Designing a nanobody against a BrnT family toxin

The starting design is a 118-residue nanobody (VHH) modelled against a BrnT family toxin from Pseudomonadota. All structures and binding effects described here are computed, and none has been measured.

Target sequence: MNLDWDEEKRRATLAHRELDFADCAEVFADVTFEFPDKRKDYGEARTVCIGFLKNRMVAVVYMQRGDTRRIISMRKCNEREIKIYRERLAG

Starting design: QWQLVESGGGLVQAGGSLRLSCTASGFTISWYSVGWYRQTAGNEREWVAFITPKANTGYADSVKGRFTISRDNAKNTVYLQMNSLKPEDTAVYYCATVDRSPGRWYSWGQGTPVTVSS

The predicted pose of the binder on its target:
């Protein structure tokens, strides 16, 4: 599986959120919980992936394109999201 | 056959420490997320902590900074180190794991009782 992204978006996310899209391989290699992004008006389905990066629950939005995942965004989960998703990620 | 066995519970004074063990047989524990839960009489089980296959961890607010979850893959065992114990930590403690595949289910141990006296 390969990753790609908009490099300008990656740099901005790293600078503002301290999260690097390049680390998404680590997120995907651990337990995840995924569901469709309901905002799919532009022809390609987006997937929300809830997982972990360095002991932090994160949400990654991506589009699957063959063997490549195009990373759209990555952010930290807030406390409400952690409570909602922790059981699904524990199992 | 999947089995989980909890051990290490007992009676301890407030402020004390215990280390609980969750040992797996019939499967490789490090391939699964493992959670610790606790239950008092008449209440639902409360989530305490988890550890993932890549060793990401999480804790309930009530135990953060006092409890540490860890794993020893050579012993097929997950631990819960409980420090600065409070009477409110008194419960039966269970470990559990779930298969990540579709149709997944829990495997629970028998539980290990912990009593923290004031």
């Amino acid at each position: 599986m390969n990753l790609d992204w908009d490099e300008e978006k990656r740099r901005a996310t790293l600078a503002h959120r301290e999260l690097d899209f390049a680390d998404c391989a680590e997120v995907f290699a651990d337990v995840t919980f995924e569901f469709p992004d309901k905002r799919k008006d532009y022809g390609e389905a987006r997937t929300v992936c809830i997982g972990f990066l360095k002991n932090r629950m994160v949400a990654v939005v991506y589009m699957q394109r063959g063997d490549t995942r195009r990373i759209i965004s990555m952010r930290k989960c807030n406390e409400r999201e952690i409570k909602i998703y922790r059981e699904r990620l524990a199992g | 056959q999947w089995q989980l066995v909890e051990s290490g519970g007992g009676l301890v004074q407030a402020g004390g420490s215990l280390r609980l063990s969750c040992t797996a047989s019939g499967f490789t524990i490090s391939w699964y997320s493992v959670g610790w839960y606790r239950q008092t009489a008449g209440n639902e089980r409360e989530w305490v902590a988890f550890i993932t296959p890549k060793a990401n961890t999480g804790y309930a607010d009530s135990v953060k900074g006092r409890f540490t979850i860890s794993r020893d893959n050579a012993k097929n065992t997950v631990y819960l180190q409980m420090n600065s114990l409070k009477p409110e930590d008194t419960a039966v403690y269970y470990c559990a794991t779930v298969d990540r595949s579709p149709g997944r289910w829990y495997s629970w141990g028998q539980g290990t009782p912990v009593t923290v006296s004031s």

Residues are numbered sequentially along each chain, with no antibody numbering scheme. The binder meets the target mainly through CDR2. Its Thr52 and Asn56 side chains and its Lys54 backbone hydrogen-bond to target Asp30, while its Asn56 and Thr57 bond to target Asn55. Binder Phe50 rests against target Phe52, and framework Trp47 against target Arg86. In CDR3, Val98 touches the target's last residue, Gly91, and Arg100 reaches target Val31 and the backbone of Asp30.

Each step changes the parent sequence, meaning the best design so far, and is compared with it.

1. What does V98R do in CDR3? Prediction: It ranks higher than the starting design. Valine touches target Gly91, whereas arginine lightly brushes target Arg88 and Leu89 in the final helix. The binder shifts, its framework Tyr37 gains a hydrogen bond to the backbone of target Ala90, and its Arg100 loses contact with target Val31. A long, positive side chain may suit the exposed carbonyls at a helix end, though the shift itself could also matter. V98R is carried forward.

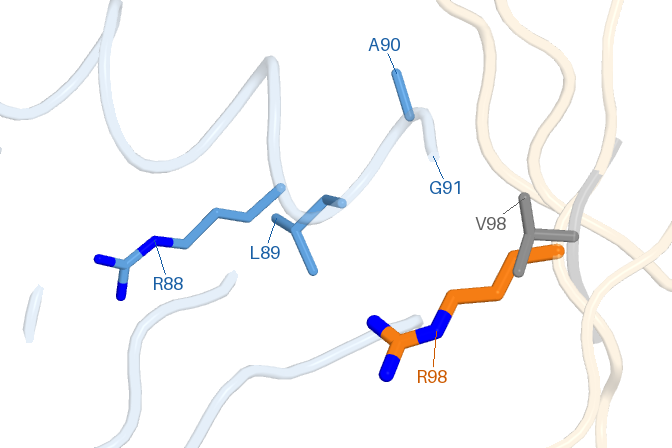
V98R is shown with the old side chain in gray, the new one in orange, and target Arg88, Leu89, Ala90 and Gly91 in blue. Only one of the repeated predictions is pictured each time, with dashes for its possible hydrogen bonds; only those that persist from model to model count as bonds in the text.

2. How does S33I, in CDR1, affect the design? Prediction: The change is expected to boost binding. Serine only grazes target Val31 and Leu89, and isoleucine settles against both. Binder Arg100 also regains target Val31, while binder Thr52 loses target Phe52. The likely benefit is that a larger hydrophobic side chain fills space beside nonpolar target residues. S33I joins the parent sequence.

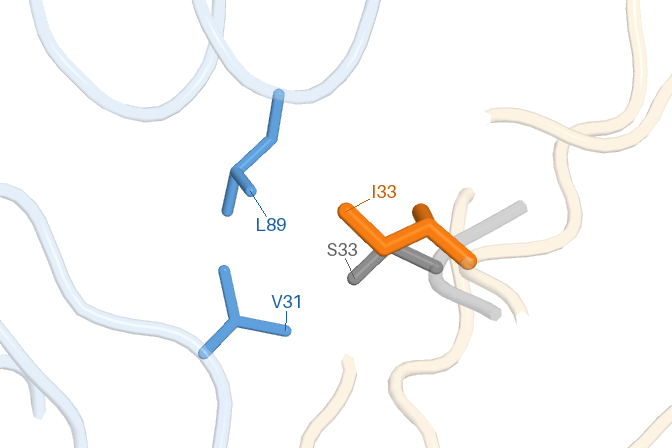
S33I is shown with target Val31 and Leu89.

3. What happens with W31R+K54G, in CDR1 and CDR2? Prediction: The pair ranks higher. Neither tryptophan nor arginine at binder position 31 keeps a steady contact with the target. At position 54, glycine gives up lysine's contacts with target Ala29 and Asp30 but retains the backbone hydrogen bond to Asp30, so the lysine side chain appears dispensable. The contacts do not explain the gain, and neither change can be credited alone. Both are kept.

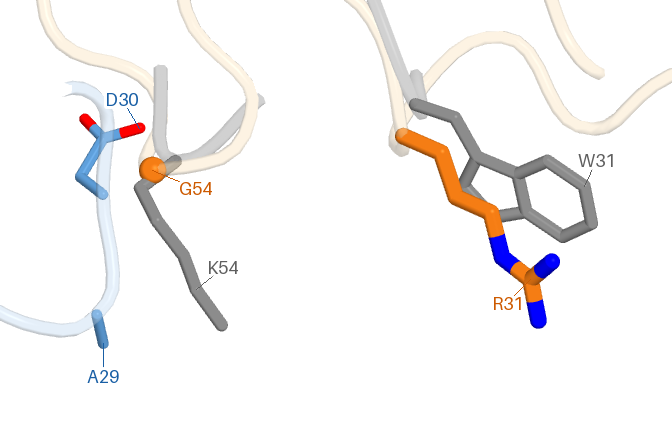
W31R+K54G is shown with target Ala29 and Asp30.

4. How does F50Q fare in CDR2? Prediction: It ranks far lower. Phenylalanine lies against target Phe52, Arg86 and Leu89, and glutamine keeps only Arg86. Binder Tyr37 and Trp47 lose their contacts with target Ala90, and a salt bridge now present in the parent, from binder Asp61 to target Arg86, breaks. Added contacts from binder Ile33, Thr52 and Pro53 do not compensate. The ring probably anchors a hydrophobic patch that a polar amide covers poorly. Phe50 stays.

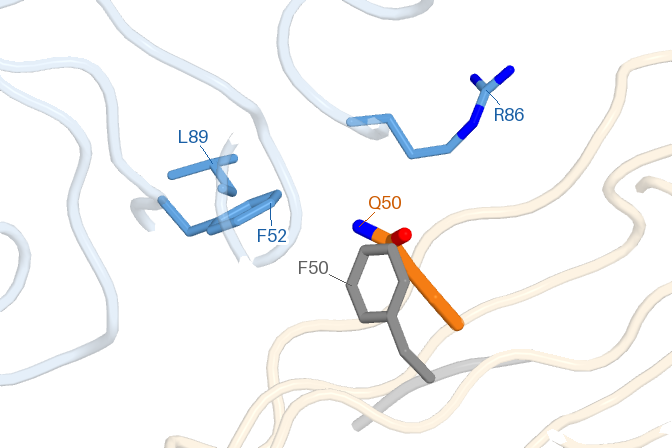
F50Q is shown with target Phe52, Arg86 and Leu89.

5. What follows from R100F in CDR3? Prediction: The ranking is about the same. Arginine touches target Val31, while phenylalanine spreads across target Val31, Thr32, Phe33 and Leu89. An aromatic ring is chemically reasonable on this largely nonpolar surface, yet the wider contact brings no clear advantage, for reasons the contacts do not reveal. The parent sequence is unchanged.

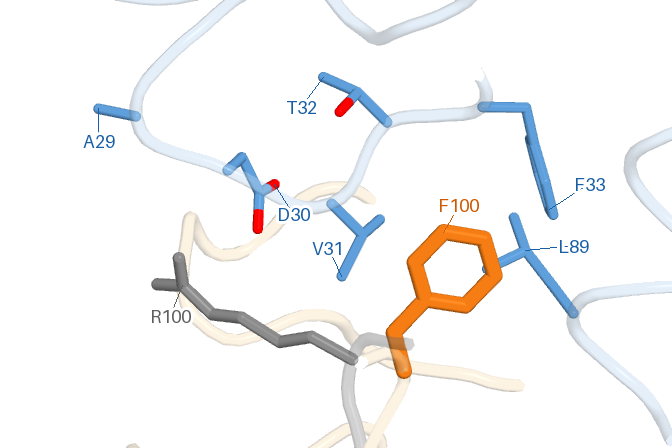
R100F is shown with target Ala29, Asp30, Val31, Thr32, Phe33 and Leu89.

6. What is the effect of W105R, further along CDR3? Prediction: Modelled binding stays roughly level. Tryptophan only skims target Ala90, and arginine finds no lasting partner. Position 105 seems to contribute little in this parent, which would explain why it tolerates such different chemistry. The change is not adopted.

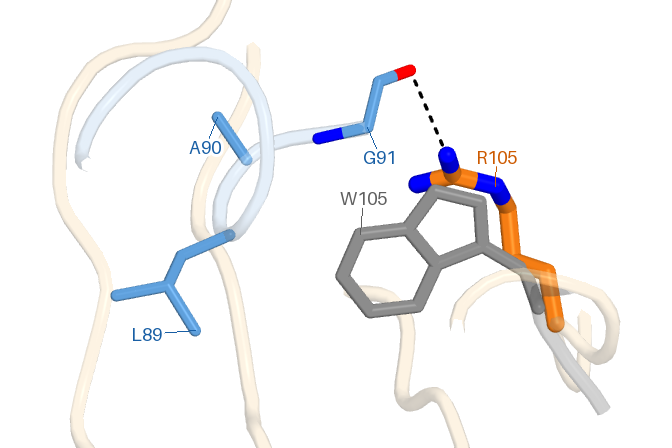
W105R is shown with target Leu89, Ala90 and Gly91.

7. How does the design respond to N56D in CDR2? Prediction: Computed binding diminishes sharply. Asparagine hydrogen-bonds to target Asp30 and the backbone of target Asn55, and lies against target Phe52. The variant cannot be placed reliably, so its contacts are unknown. Aspartate has nearly the same shape, but it lacks the amide's hydrogen-bond donor and would bring a negative charge beside Asp30, a plausible cause of the drop. Asn56 is retained.

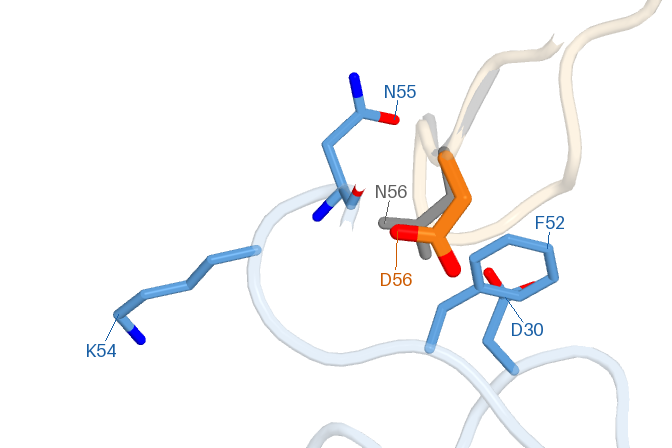
N56D is laid onto the parent's pose, with target Asp30, Phe52, Lys54 and Asn55.

8. Where does T52N+P53A, also in CDR2, rank? Prediction: It falls far below the parent sequence. In the parent, Thr52 hydrogen-bonds to target Asp30 and touches target Val31, while Pro53 makes only glancing contact with them. No dependable binding arrangement emerges for the variant. Asparagine may misplace the hydrogen-bonding group, and losing proline may loosen the loop, but this step cannot separate the two. Both changes are dropped.

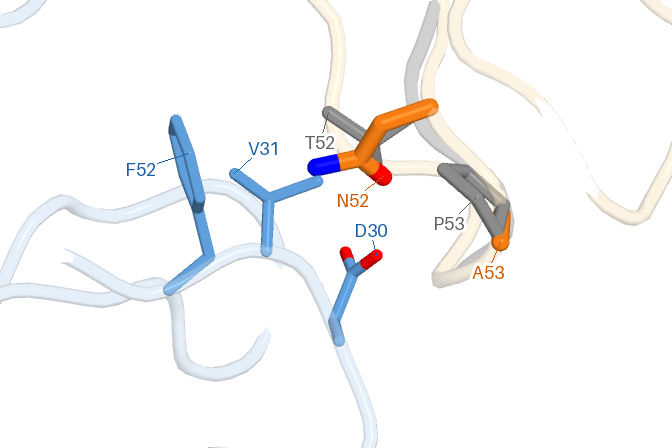
T52N+P53A is laid onto the parent's pose, with target Asp30, Val31 and Phe52.

9. What does Y59R do at the far end of CDR2? Prediction: The variant and its parent rank about equally. Tyrosine has a faint contact with target Arg86. The new arginine hydrogen-bonds to that residue through its own backbone, an interaction that does not use the new side chain. That may be why the exchange matters so little. Tyr59 remains.

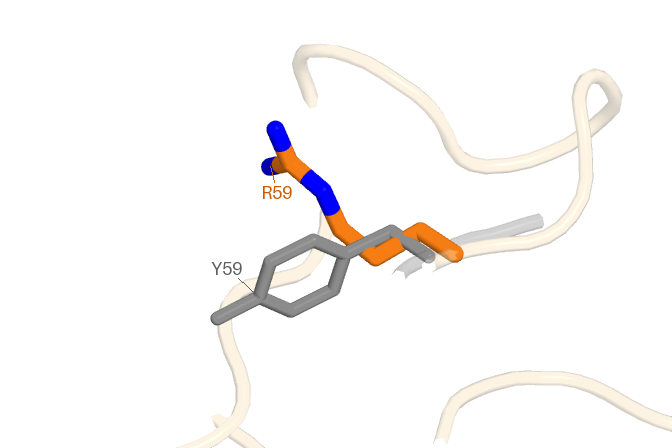
Y59R is shown with no target residue close enough to be drawn.

10. What comes of T52V? Prediction: This change is expected to diminish binding greatly. Threonine offers a hydroxyl to target Asp30 while touching target Val31, and with valine the complex has no trustworthy pose. Valine keeps threonine's size and branching but replaces the hydroxyl with a methyl group. The comparison therefore points to the hydrogen bond with Asp30 as the important feature. The parent keeps Thr52.

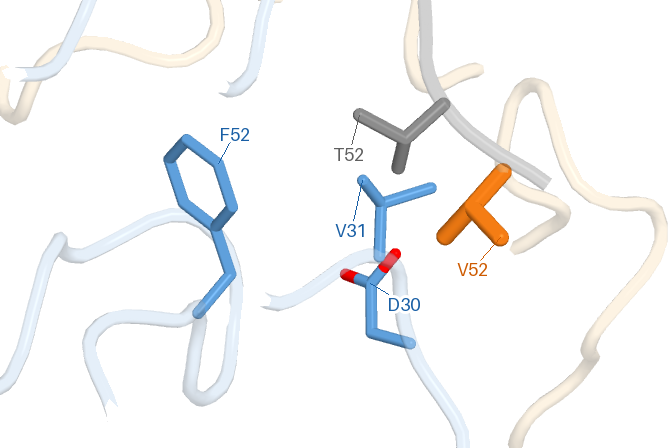
T52V is shown with target Asp30, Val31 and Phe52.

11. How does T52Y+N56T compare with the parent sequence? Prediction: It ranks much lower. Both original side chains hydrogen-bond to target Asp30, and the variant's placement is too uncertain to assign new contacts. Both replacements carry hydroxyls, but tyrosine's lies much further from the backbone than that of Thr52, and threonine has less reach than Asn56. Donor position probably matters, although the loss cannot be assigned to either change. Neither is kept.

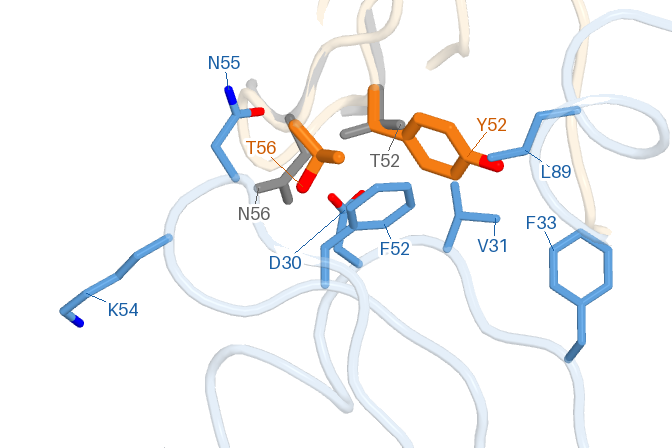
T52Y+N56T is laid onto the parent's pose, with target Asp30, Val31, Phe33, Phe52, Lys54, Asn55 and Leu89.

12. What happens with N56Q? Prediction: Modelled binding drops steeply. Glutamine preserves asparagine's contact with target Phe52 and its hydrogen bond to the backbone of target Asn55, but the bond to target Asp30 disappears. The extra methylene apparently carries the amide out of position. Together with N56D, this suggests that the site needs both asparagine's chemistry and its length. Asn56 stays.

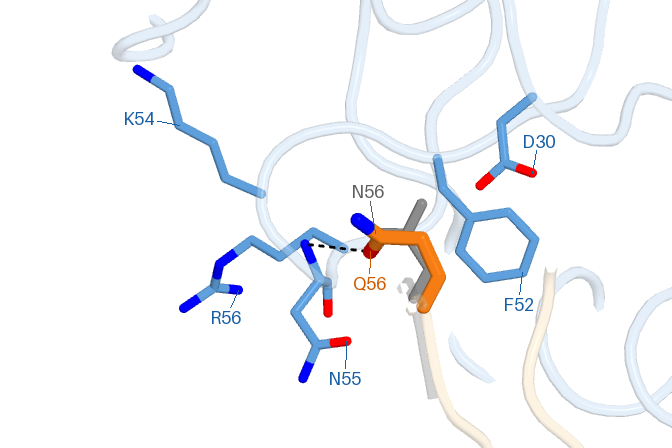
N56Q is shown with target Asp30, Phe52, Lys54, Asn55 and Arg56.

13. How does R98E fare in CDR3? Prediction: The variant ranks far lower. In the current parent, Arg98 hydrogen-bonds to the backbone of target Arg88 and Leu89. Glutamate merely touches target Ala90, and the salt bridge from binder Asp61 to target Arg86 is lost too. A carboxylate cannot donate hydrogen bonds to backbone carbonyls, and it is probably disfavored near the partly negative end of a helix. Arg98 is retained.

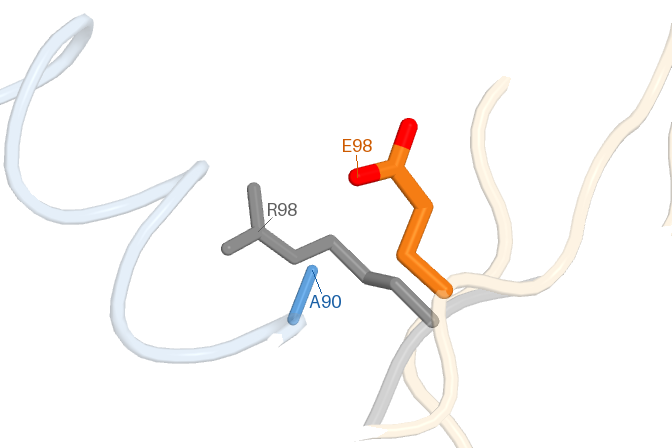
R98E is shown with target Ala90, with the parent laid onto the variant's pose.

14. What is the effect of R100A? Prediction: It is predicted to boost binding. Arginine's contact with target Val31 gives way to alanine's contact with target Phe33, and binder Trp105 now meets target Gly91. Since bulky phenylalanine makes no clear difference here, removing the charge seems insufficient as an explanation. A small side chain may instead let CDR3 settle more comfortably against the target. R100A enters the parent sequence.

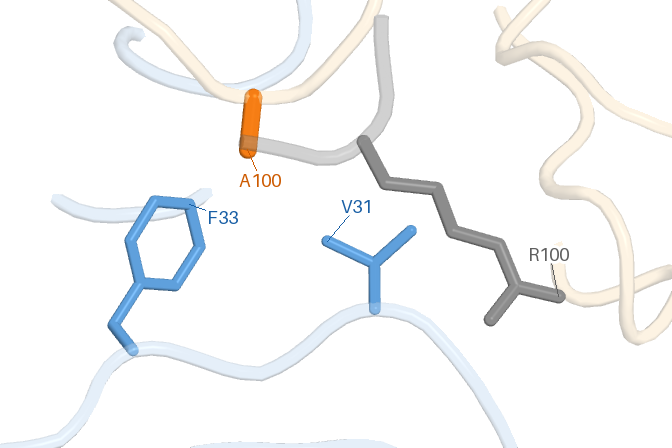
R100A is shown with target Val31 and Phe33, with the parent laid onto the variant's pose.

15. What does T52K do? Prediction: It ranks far below the parent. Threonine bonds to target Asp30 and touches target Val31, whereas the lysine variant has no reliable placement. A positive charge might look attractive beside aspartate, but lysine is probably too long for this spot. As with valine, the result fits a need for a short, well-placed donor. The change is discarded.

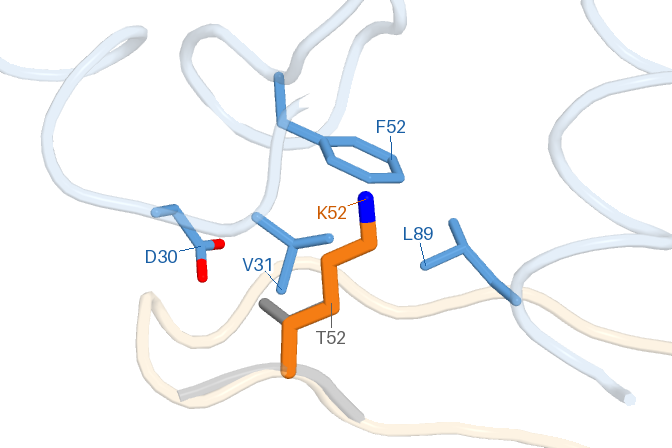
T52K is laid onto the parent's pose, with target Asp30, Val31, Phe52 and Leu89.

16. Where does T57Y+R98W, in CDR2 and CDR3, rank? Prediction: The pair ranks lower. Tyrosine retains threonine's hydrogen bonds with target Asn55 and also leans against it. Arg98 bonds to the backbone of target Arg88 and Leu89 and touches Ala90. Tryptophan covers target Arg88 through Gly91 but keeps only the bond to Leu89, and binder Asp61 loses its salt bridge to target Arg86. The lost polar interactions may outweigh the added surface, though neither change is tested alone. Neither is carried forward.

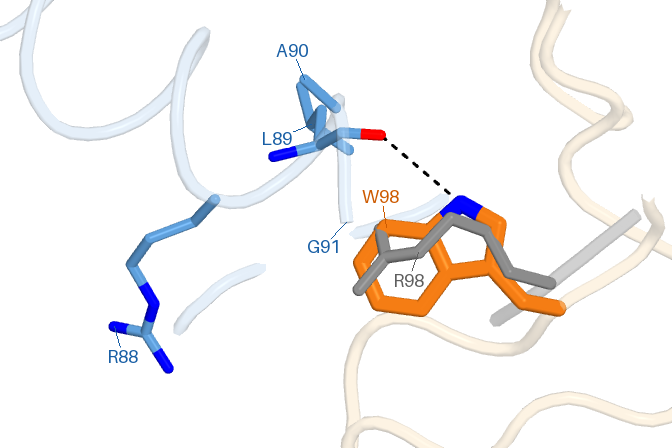
R98W is shown with target Arg88, Leu89, Ala90 and Gly91.

The best design overall comes from step 14 and carries W31R+S33I+K54G+V98R+R100A. It ranks far higher than the start, and its interface is predicted with confidence.

Final design: QWQLVESGGGLVQAGGSLRLSCTASGFTISRYIVGWYRQTAGNEREWVAFITPGANTGYADSVKGRFTISRDNAKNTVYLQMNSLKPEDTAVYYCATRDASPGRWYSWGQGTPVTVSS

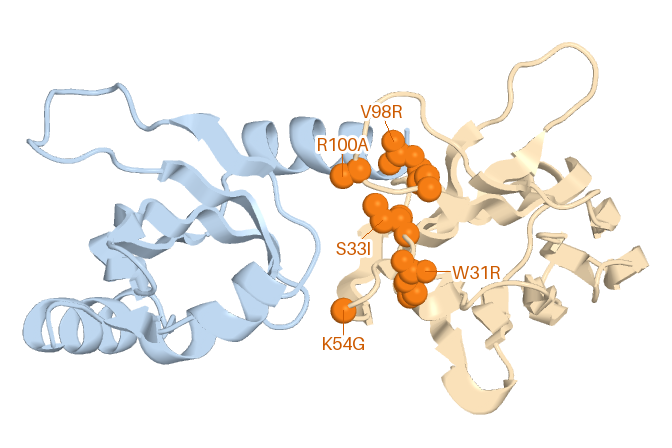
The final complex is shown with the target in pale blue, the binder in pale orange, and the side chains that differ from the start as orange spheres.

Against this target, the predictions favor precise hydrogen bonding around target Asp30, supplied by binder Thr52, Asn56 and the backbone at position 54, where glycine suffices. Binder Thr57 extends this network to target Asn55. They also favor hydrophobic cover nearby, with aromatic binder Phe50 against target Phe52, Arg86 and Leu89, and binder Ile33 against target Val31.

At the target's final helix, the preferred binder residue at position 98 is arginine, donating hydrogen bonds to the backbone. Framework Tyr37, Trp47 and Asp61 add contacts with target Ala90 and Arg86, although no step tests them directly. Small alanine is favored at binder position 100, beside target Phe33, while binder positions 59 and 105 tolerate arginine without benefit where tested.

The predictions argue against removing or displacing the donors at binder positions 52 and 56, even with similar-looking residues, and against a polar amide at 50 or a negative charge at 98. They favor side chains of the right length and chemistry over those that simply touch more of the target.